Editing a minibinder against 5-hydroxyisourate hydrolase

The starting design is a 72-residue minibinder that lays two helices against the strands and loops of its target, 5-hydroxyisourate hydrolase from Actinomycetes. Every structure and binding outcome here comes from computation, not experiment.

Target sequence: MPHLTTHVLDAGSGRPAAGVGVTLRTAAGEVLATGETDADGRTGLGPDVLPRGDLELRFDTGAYHRASGTPTFHPYVVVAFSVTGTGHLHVPLLLSPFAYSTYRGS

Starting design: SAARRRLAQNIAQFFLEVIEKYKNGEISEAEARRRAKNIMKWLRENGLYLSPEELMEFMDEEDQRLFRRLLQ

The two are predicted to dock like this:
């Protein structure tokens, strides 16, 4: 089971955001994993145990919106978060063309 | 708490966008209802258990009435 999961809702369409490219990186820029959200807007990334420290999750939301011809203010979204333990992390994204919100989920 | 209230305020803005589009005739009531219910579903699926009452704190009376109607 992937240690990091995400779940993206496209609030502008009211549908899960399928086909969003997602990249997990260290703060230094090392790519740890890549993925793409499935039909339910979900994907899991990374090794079973994430390295301690600050990581970044990059969502290729610009390409997602371009695929449907939807103008957006956000060329991509980066969510930085700190890994301090060994438990599973869930980083959901609520997305619209001109706003987004993220939270630590469960 | 202050963190929970800020979460509710941020989330309410997404519902207000749905309501605005409905009021402007950009989407039907059925479509507005679908979008609103899907945001609520997404919140539950991701452990973000906000009540409609908490969200309505950030809406005026007209928007609260529409919000309740869309969630029925």
């Amino acid at each position: 089971m992937p240690h990091l999961t995400t779940h993206v809702l496209d609030a502008g369409s009211g549908r899960p955001a399928a086909g969003v490219g997602v990249t997990l990186r260290t703060a230094a820029g090392e790519v740890l994993a890549t993925g793409e959200t499935d039909a339910d807007g979900r994907t899991g990334l990374g090794p079973d145990v994430l390295p301690r420290g600050d990581l970044e999750l990059r969502f290729d939301t610009g390409a997602y919106h371009r695929a449907s011809g939807t103008p957006t203010f956000h060329p991509y979204v980066v969510v930085a978060f700190s890994v301090t333990g060994t438990g599973h992390l869930h980083v959901p994204l609520l997305l619209s063309p001109f706003a987004y919100s993220t939270y630590r989920g469960s | 708490s202050a963190a929970r209230r800020r979460l509710a305020q941020n989330i309410a803005q997404f519902f207000l966008e749905v309501i605005e589009k409905y009021k402007n005739g950009e989407i039907s009531e059925a479509e507005a209802r679908r979008r609103a219910k899907n945001i609520m579903k997404w919140l539950r699926e991701n452990g973000l258990y906000l009540s409609p009452e908490e969200l309505m704190e950030f809406m005026d009376e007209e928007d609260q009435r529409l919000f309740r109607r869309l969630l029925q």

On the binder's first helix, F14 rests in a patch around target L94, and L7 touches target Y103. On the second, W42 lies against the strands carrying target H7 and P92, while N46 hydrogen-bonds to target H7 and H90. Binder R34, R35 and N38 hydrogen-bond to the target backbone from G12 to G14, and binder E45 pairs with target R42. Each candidate is made from, and compared with, the best design so far, called the baseline.

Candidate 1. F14Y adds a hydroxyl to the first-helix ring that contacts target A11, L94, S96, A99, Y100 and S101. The change is predicted to leave affinity about the same, so the baseline stays. Tyrosine hydrogen-bonds to target S101, and binder N10 gains bonds to target S101 and Y103. Lost packing on target S96, A99 and Y100 may offset these gains.

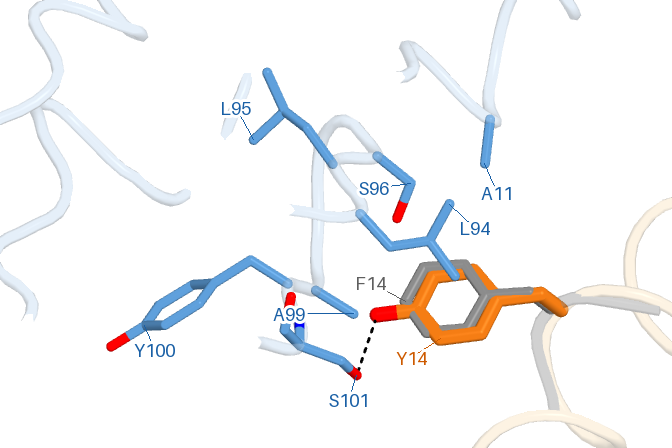
F14Y beside target A11, L94 and S101, with the old side chain gray, the new one orange and target residues blue. These views use one predicted model apiece and draw its polar contacts as dashes; the discussion ignores those that don't recur across predictions.

Candidate 2. L7Q makes a first-helix residue polar where it leans on target Y103. For this variant, predicted affinity rises, and it becomes the baseline. Glutamine leans on the same tyrosine, so the contacts do not explain the gain.

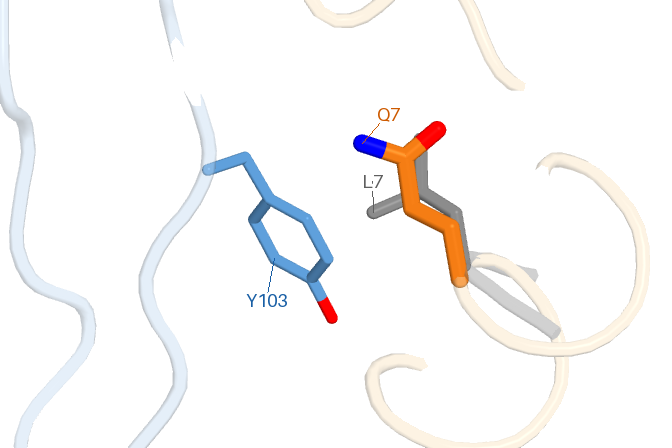
L7Q beside target Y103.

Candidate 3. N10Q+N38A lengthens a first-helix residue that grazes target S101 and Y103, and trims a second-helix residue hydrogen-bonded to the backbone of target G14. The variant gains predicted affinity, and both edits join the baseline. Binder Q10 only brushes target S101, while binder A38 packs against target G14. A methyl group may suit the close approach that glycine allows, but neither edit can be credited alone.

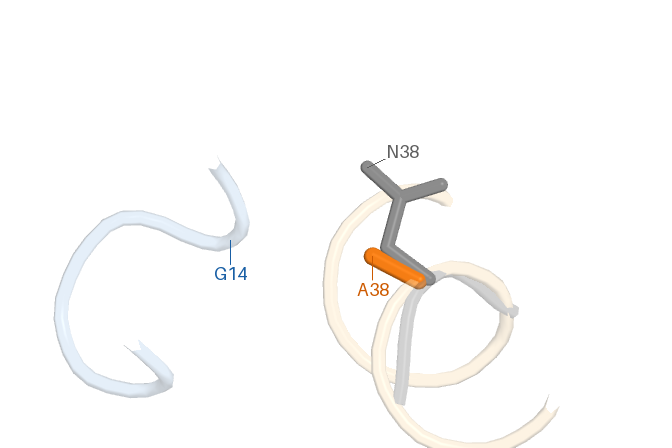
N38A beside target G14.

Candidate 4. E17D shortens a first-helix acid that just reaches target S96. Computationally, it binds comparably to the baseline and is not kept. Aspartate makes no lasting target contact, suggesting that the original touch contributes little.

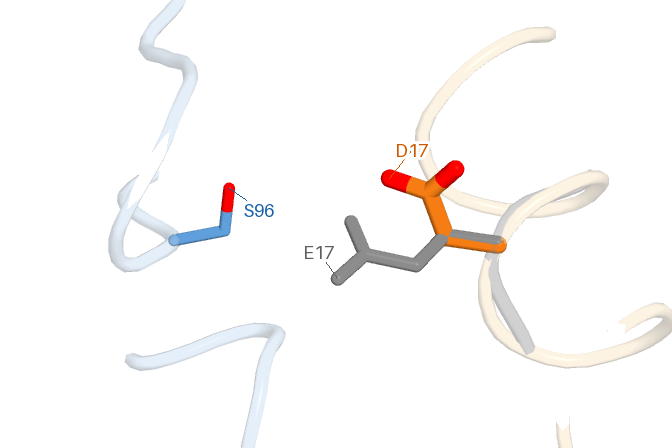
E17D near target S96.

Candidate 5. N46S shrinks a second-helix residue that hydrogen-bonds to target H7 and H90, contacts target P92, and bonds backbone to backbone with target S106. The prediction: a much worse binder, which is set aside. Serine keeps only the proline contact, probably because it is too short to support the surrounding hydrogen bonds.

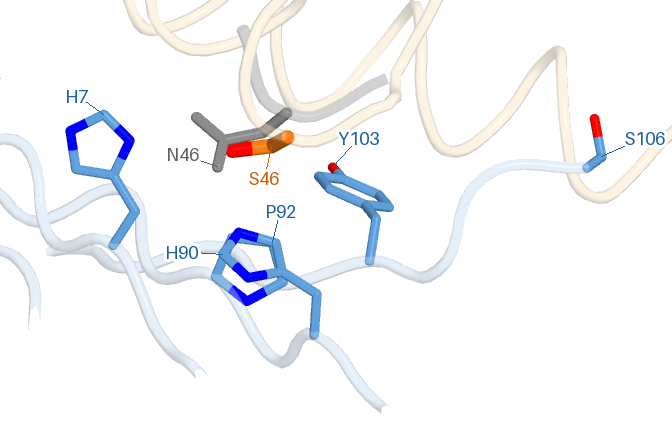
N46S among target H7, H90, P92 and S106.

Candidate 6. E17R+E31L replaces an acid on each helix, in light contact with target S96 and S13 respectively. The pair is predicted to weaken binding greatly and is dropped. Neither new residue settles against the target, and binder R34 loses its hydrogen bonds to the backbone of target S13 and G14. That loss may account for the result, though either edit could be responsible.

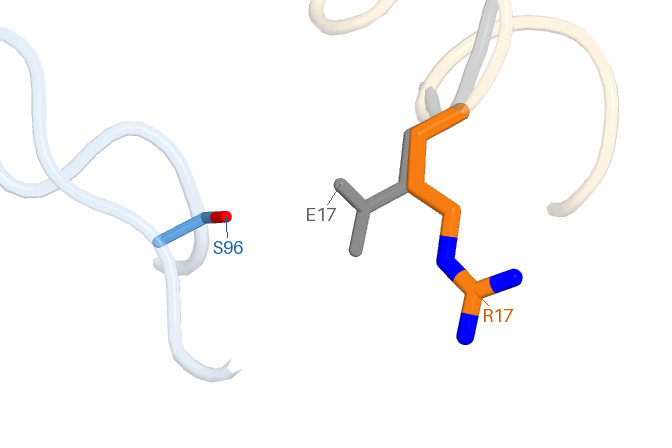
E17R near target S96.

Candidate 7. N46F puts an aromatic ring in place of the amide bridging target H7 and H90. The change sharply decreases predicted affinity, and the baseline stands. The ring packs against both histidines and target P92, but this position's hydrogen bonds vanish, including the backbone link to target S106. Packing apparently cannot replace that polar arrangement.

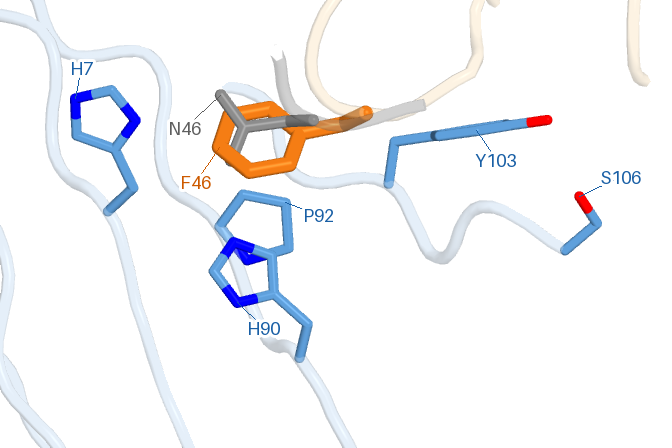
N46F among target H7, H90, P92 and S106.

Candidate 8. F14M swaps the ring in the patch around target L94 for a flexible, nonpolar chain. Predicted affinity falls steeply relative to the baseline, so phenylalanine stays. Methionine still reaches target L94, S96, A99 and Y100, but misses A11 and S101. A flat, rigid ring probably fits this surface better.

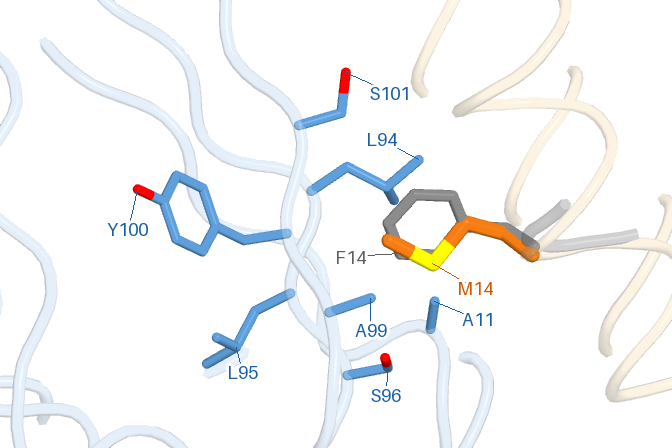
F14M beside target A11, L94, S96, A99, Y100 and S101.

Candidate 9. F14A cuts the same ring, which spans target A11 to S101 across the patch, back to a methyl group. The variant loses predicted affinity and is not kept. Alanine scarcely reaches target A11 and L94, so lost packing is the likely cause. Binder E17 gains a hydrogen bond to target S96, which may help explain why the penalty is milder than with methionine.

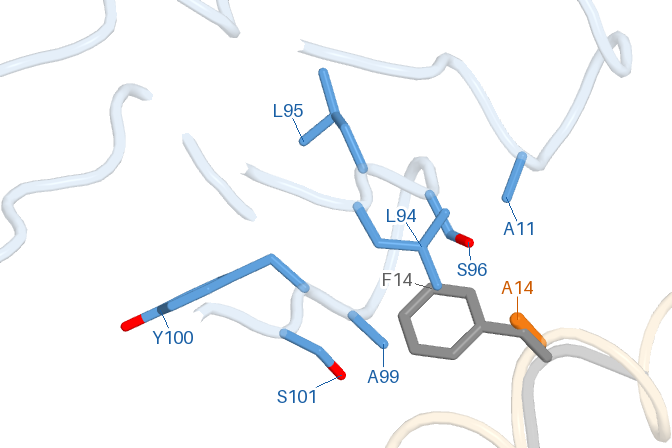
F14A beside target A11, L94 and S96.

Candidate 10. F14Y returns to the ring against target L94 and its neighbors, now in a baseline carrying L7Q+N10Q+N38A. Computationally, it binds about as well as that baseline, which is retained. Tyrosine again trades some packing for hydrogen bonds to target S101. Unlike methionine and alanine, it keeps firm contact with target A11 and S101, supporting the idea that an aromatic ring suits this patch.

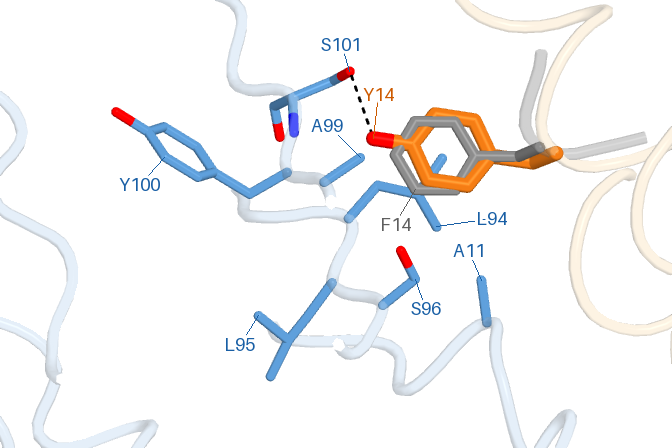
F14Y beside target A11, L94 and S101.

Candidate 11. I11L+F14L changes a first-helix isoleucine that skims target L94 and S101, along with the neighboring ring on that patch. The prediction: a far worse binder, and neither edit is kept. Binder L11 meets target Y103, but binder L14 holds only target L94. Binder I39 also loses packing, and binder W42 loses its hydrogen bond to the backbone of target H7. Removing the ring is a plausible cause, although the edits are not separated.

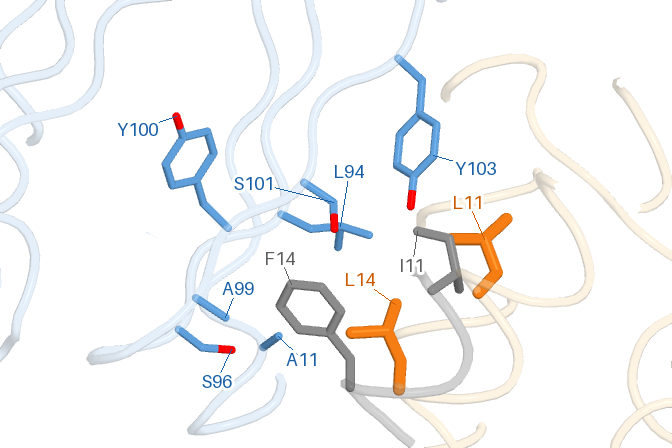
I11L+F14L beside target A11, L94, S101 and Y103.

Candidate 12. F14L+W42V replaces both the first-helix ring and the second-helix tryptophan, which covers target H7, L9, P92, L93, L94 and Y103. The pair is predicted to weaken binding severely and is discarded. The model cannot place this binder reliably, so there are no new contacts to interpret. Shrinking both aromatic residues may leave too little surface to seat the helices.

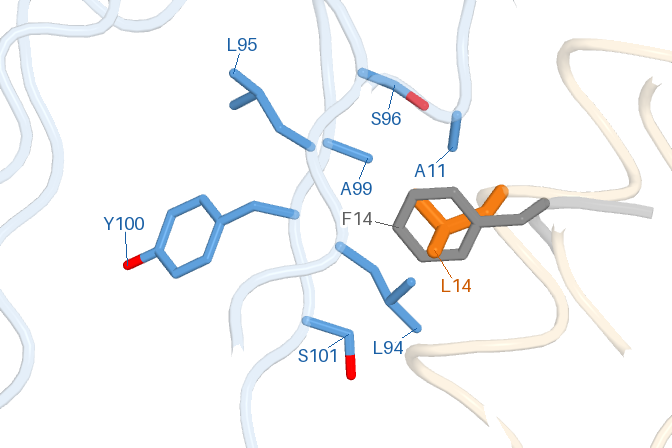
F14L with target A11, L94, S96 and S101.

Candidate 13. R35N+E45D shortens two second-helix residues. The arginine hydrogen-bonds to the backbone of target G12 and lies along S13 and G14, while the glutamate touches target H7 and forms a salt bridge with target R42. The change decreases predicted affinity, leaving the baseline in place. Asparagine bonds instead to the backbone of target A11, and aspartate loses the salt bridge. Reduced reach at either position could be the reason.

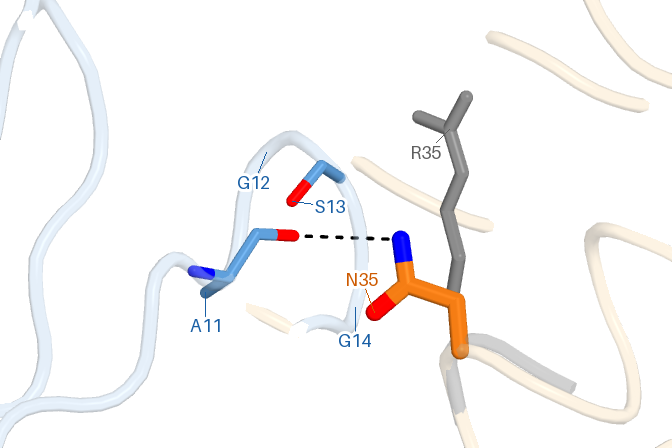
R35N beside target A11, G12, S13 and G14.

Candidate 14. Q10R adds a positive charge where the first helix brushes target S101. Predicted affinity stays level, and the baseline keeps glutamine. Arginine makes the same faint contact, so its charge seems to find no useful partner.

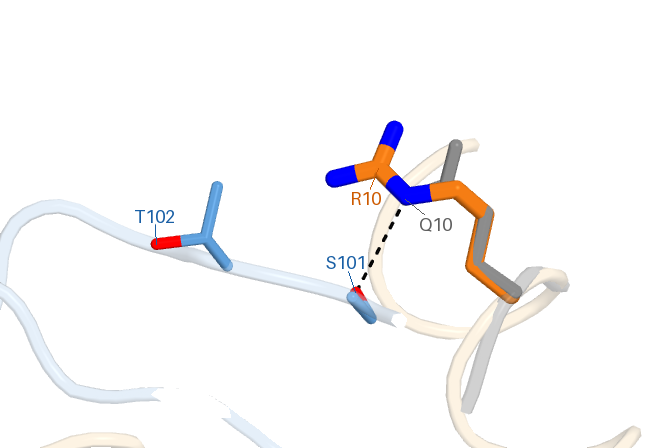
Q10R near target S101 and T102.

Candidate 15. W42F puts a smaller ring in place of the tryptophan that lies across the target strands and hydrogen-bonds to the backbone of target H7. The variant gains predicted affinity and becomes the baseline. Phenylalanine gives up that bond and the contact with target Y103, but adds target V8 while keeping H7, L9, P92, L93 and L94. Nearby, binder I39 shifts from target L9 to L94, and binder N46 now packs against target Y103. The compact ring may let the helix settle more snugly.

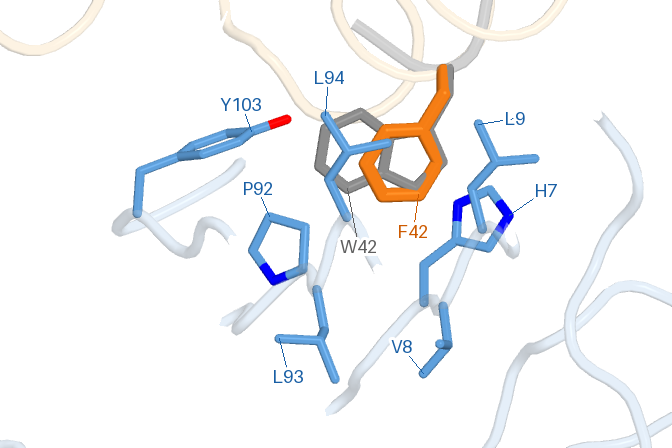
W42F among target H7, V8, L9, P92, L93, L94 and Y103.

Candidate 16. N46Q adds a methylene to the residue bonded to target H7, H90 and S106. Computationally, it binds far less favorably than the baseline and is rejected. Glutamine still hydrogen-bonds to both histidines, but the backbone link to target S106 disappears, and binder F42 loses target V8 and P92. Length thus appears to matter as well as chemistry, with the longer amide perhaps displacing the helix.

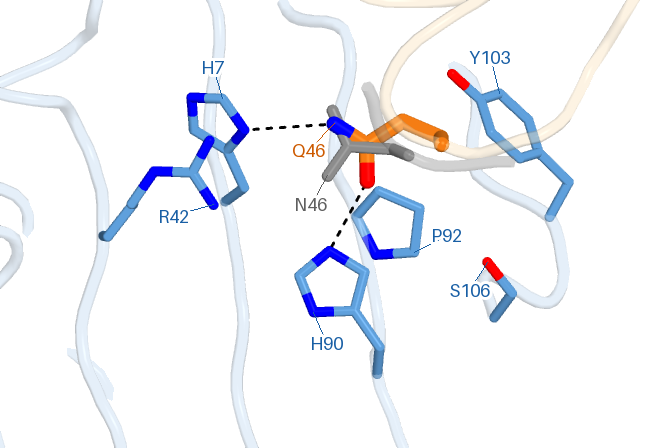
N46Q among target H7, H90, P92, Y103 and S106.

Candidate 17. F42S+L48F makes the ring on the target strands small and polar, and enlarges a loop leucine resting on target Y103. The pair is predicted to weaken binding greatly, so the baseline holds. Serine hydrogen-bonds to target H7 and touches L9, but abandons V8 and P92 through L94. Binder F48 extends to target R104 and G105, while binder N46 loses its backbone link to target S106. The added loop contacts probably cannot repay the lost central packing, though either edit may contribute to the decline.

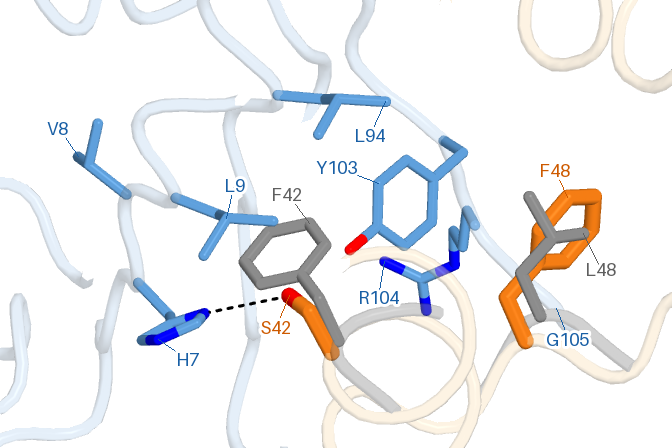
F42S+L48F with target H7, L9, L94, Y103, R104 and G105.

The best design overall is candidate 15, carrying L7Q+N10Q+N38A+W42F. It is predicted to bind far better than the starting design, and its interface is modelled with confidence.

Final design: SAARRRQAQQIAQFFLEVIEKYKNGEISEAEARRRAKAIMKFLRENGLYLSPEELMEFMDEEDQRLFRRLLQ

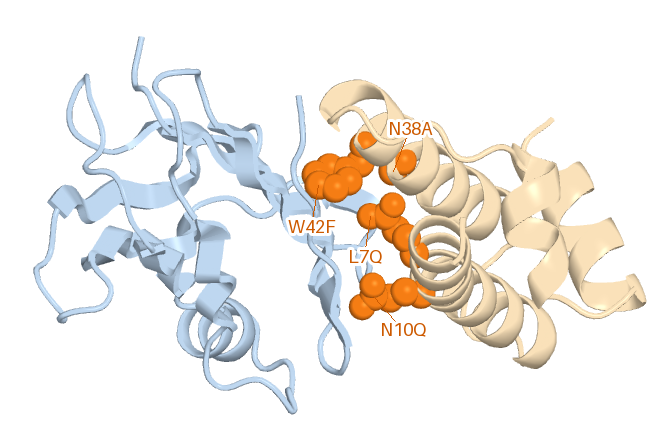
The final complex, with the target pale blue, the binder pale orange and the side chains changed by L7Q+N10Q+N38A+W42F as orange spheres.

The predictions favor an interface carried by binder positions 14, 42 and 46. Position 14 calls for an aromatic ring, with phenylalanine and tyrosine about equal. Position 42 favors phenylalanine over tryptophan against the largely nonpolar strands. Position 46 favors asparagine, the only residue tried there that keeps both the histidine bonds and the backbone link to target S106.

Around that core, the favored binder has glutamine at 7, and Q10 together with A38. It keeps R34 and R35 against the target backbone, and E45 within reach of target R42. The predictions argue against removing either aromatic ring, changing the length or polarity of binder N46, or making the paired edits E17R+E31L or R35N+E45D.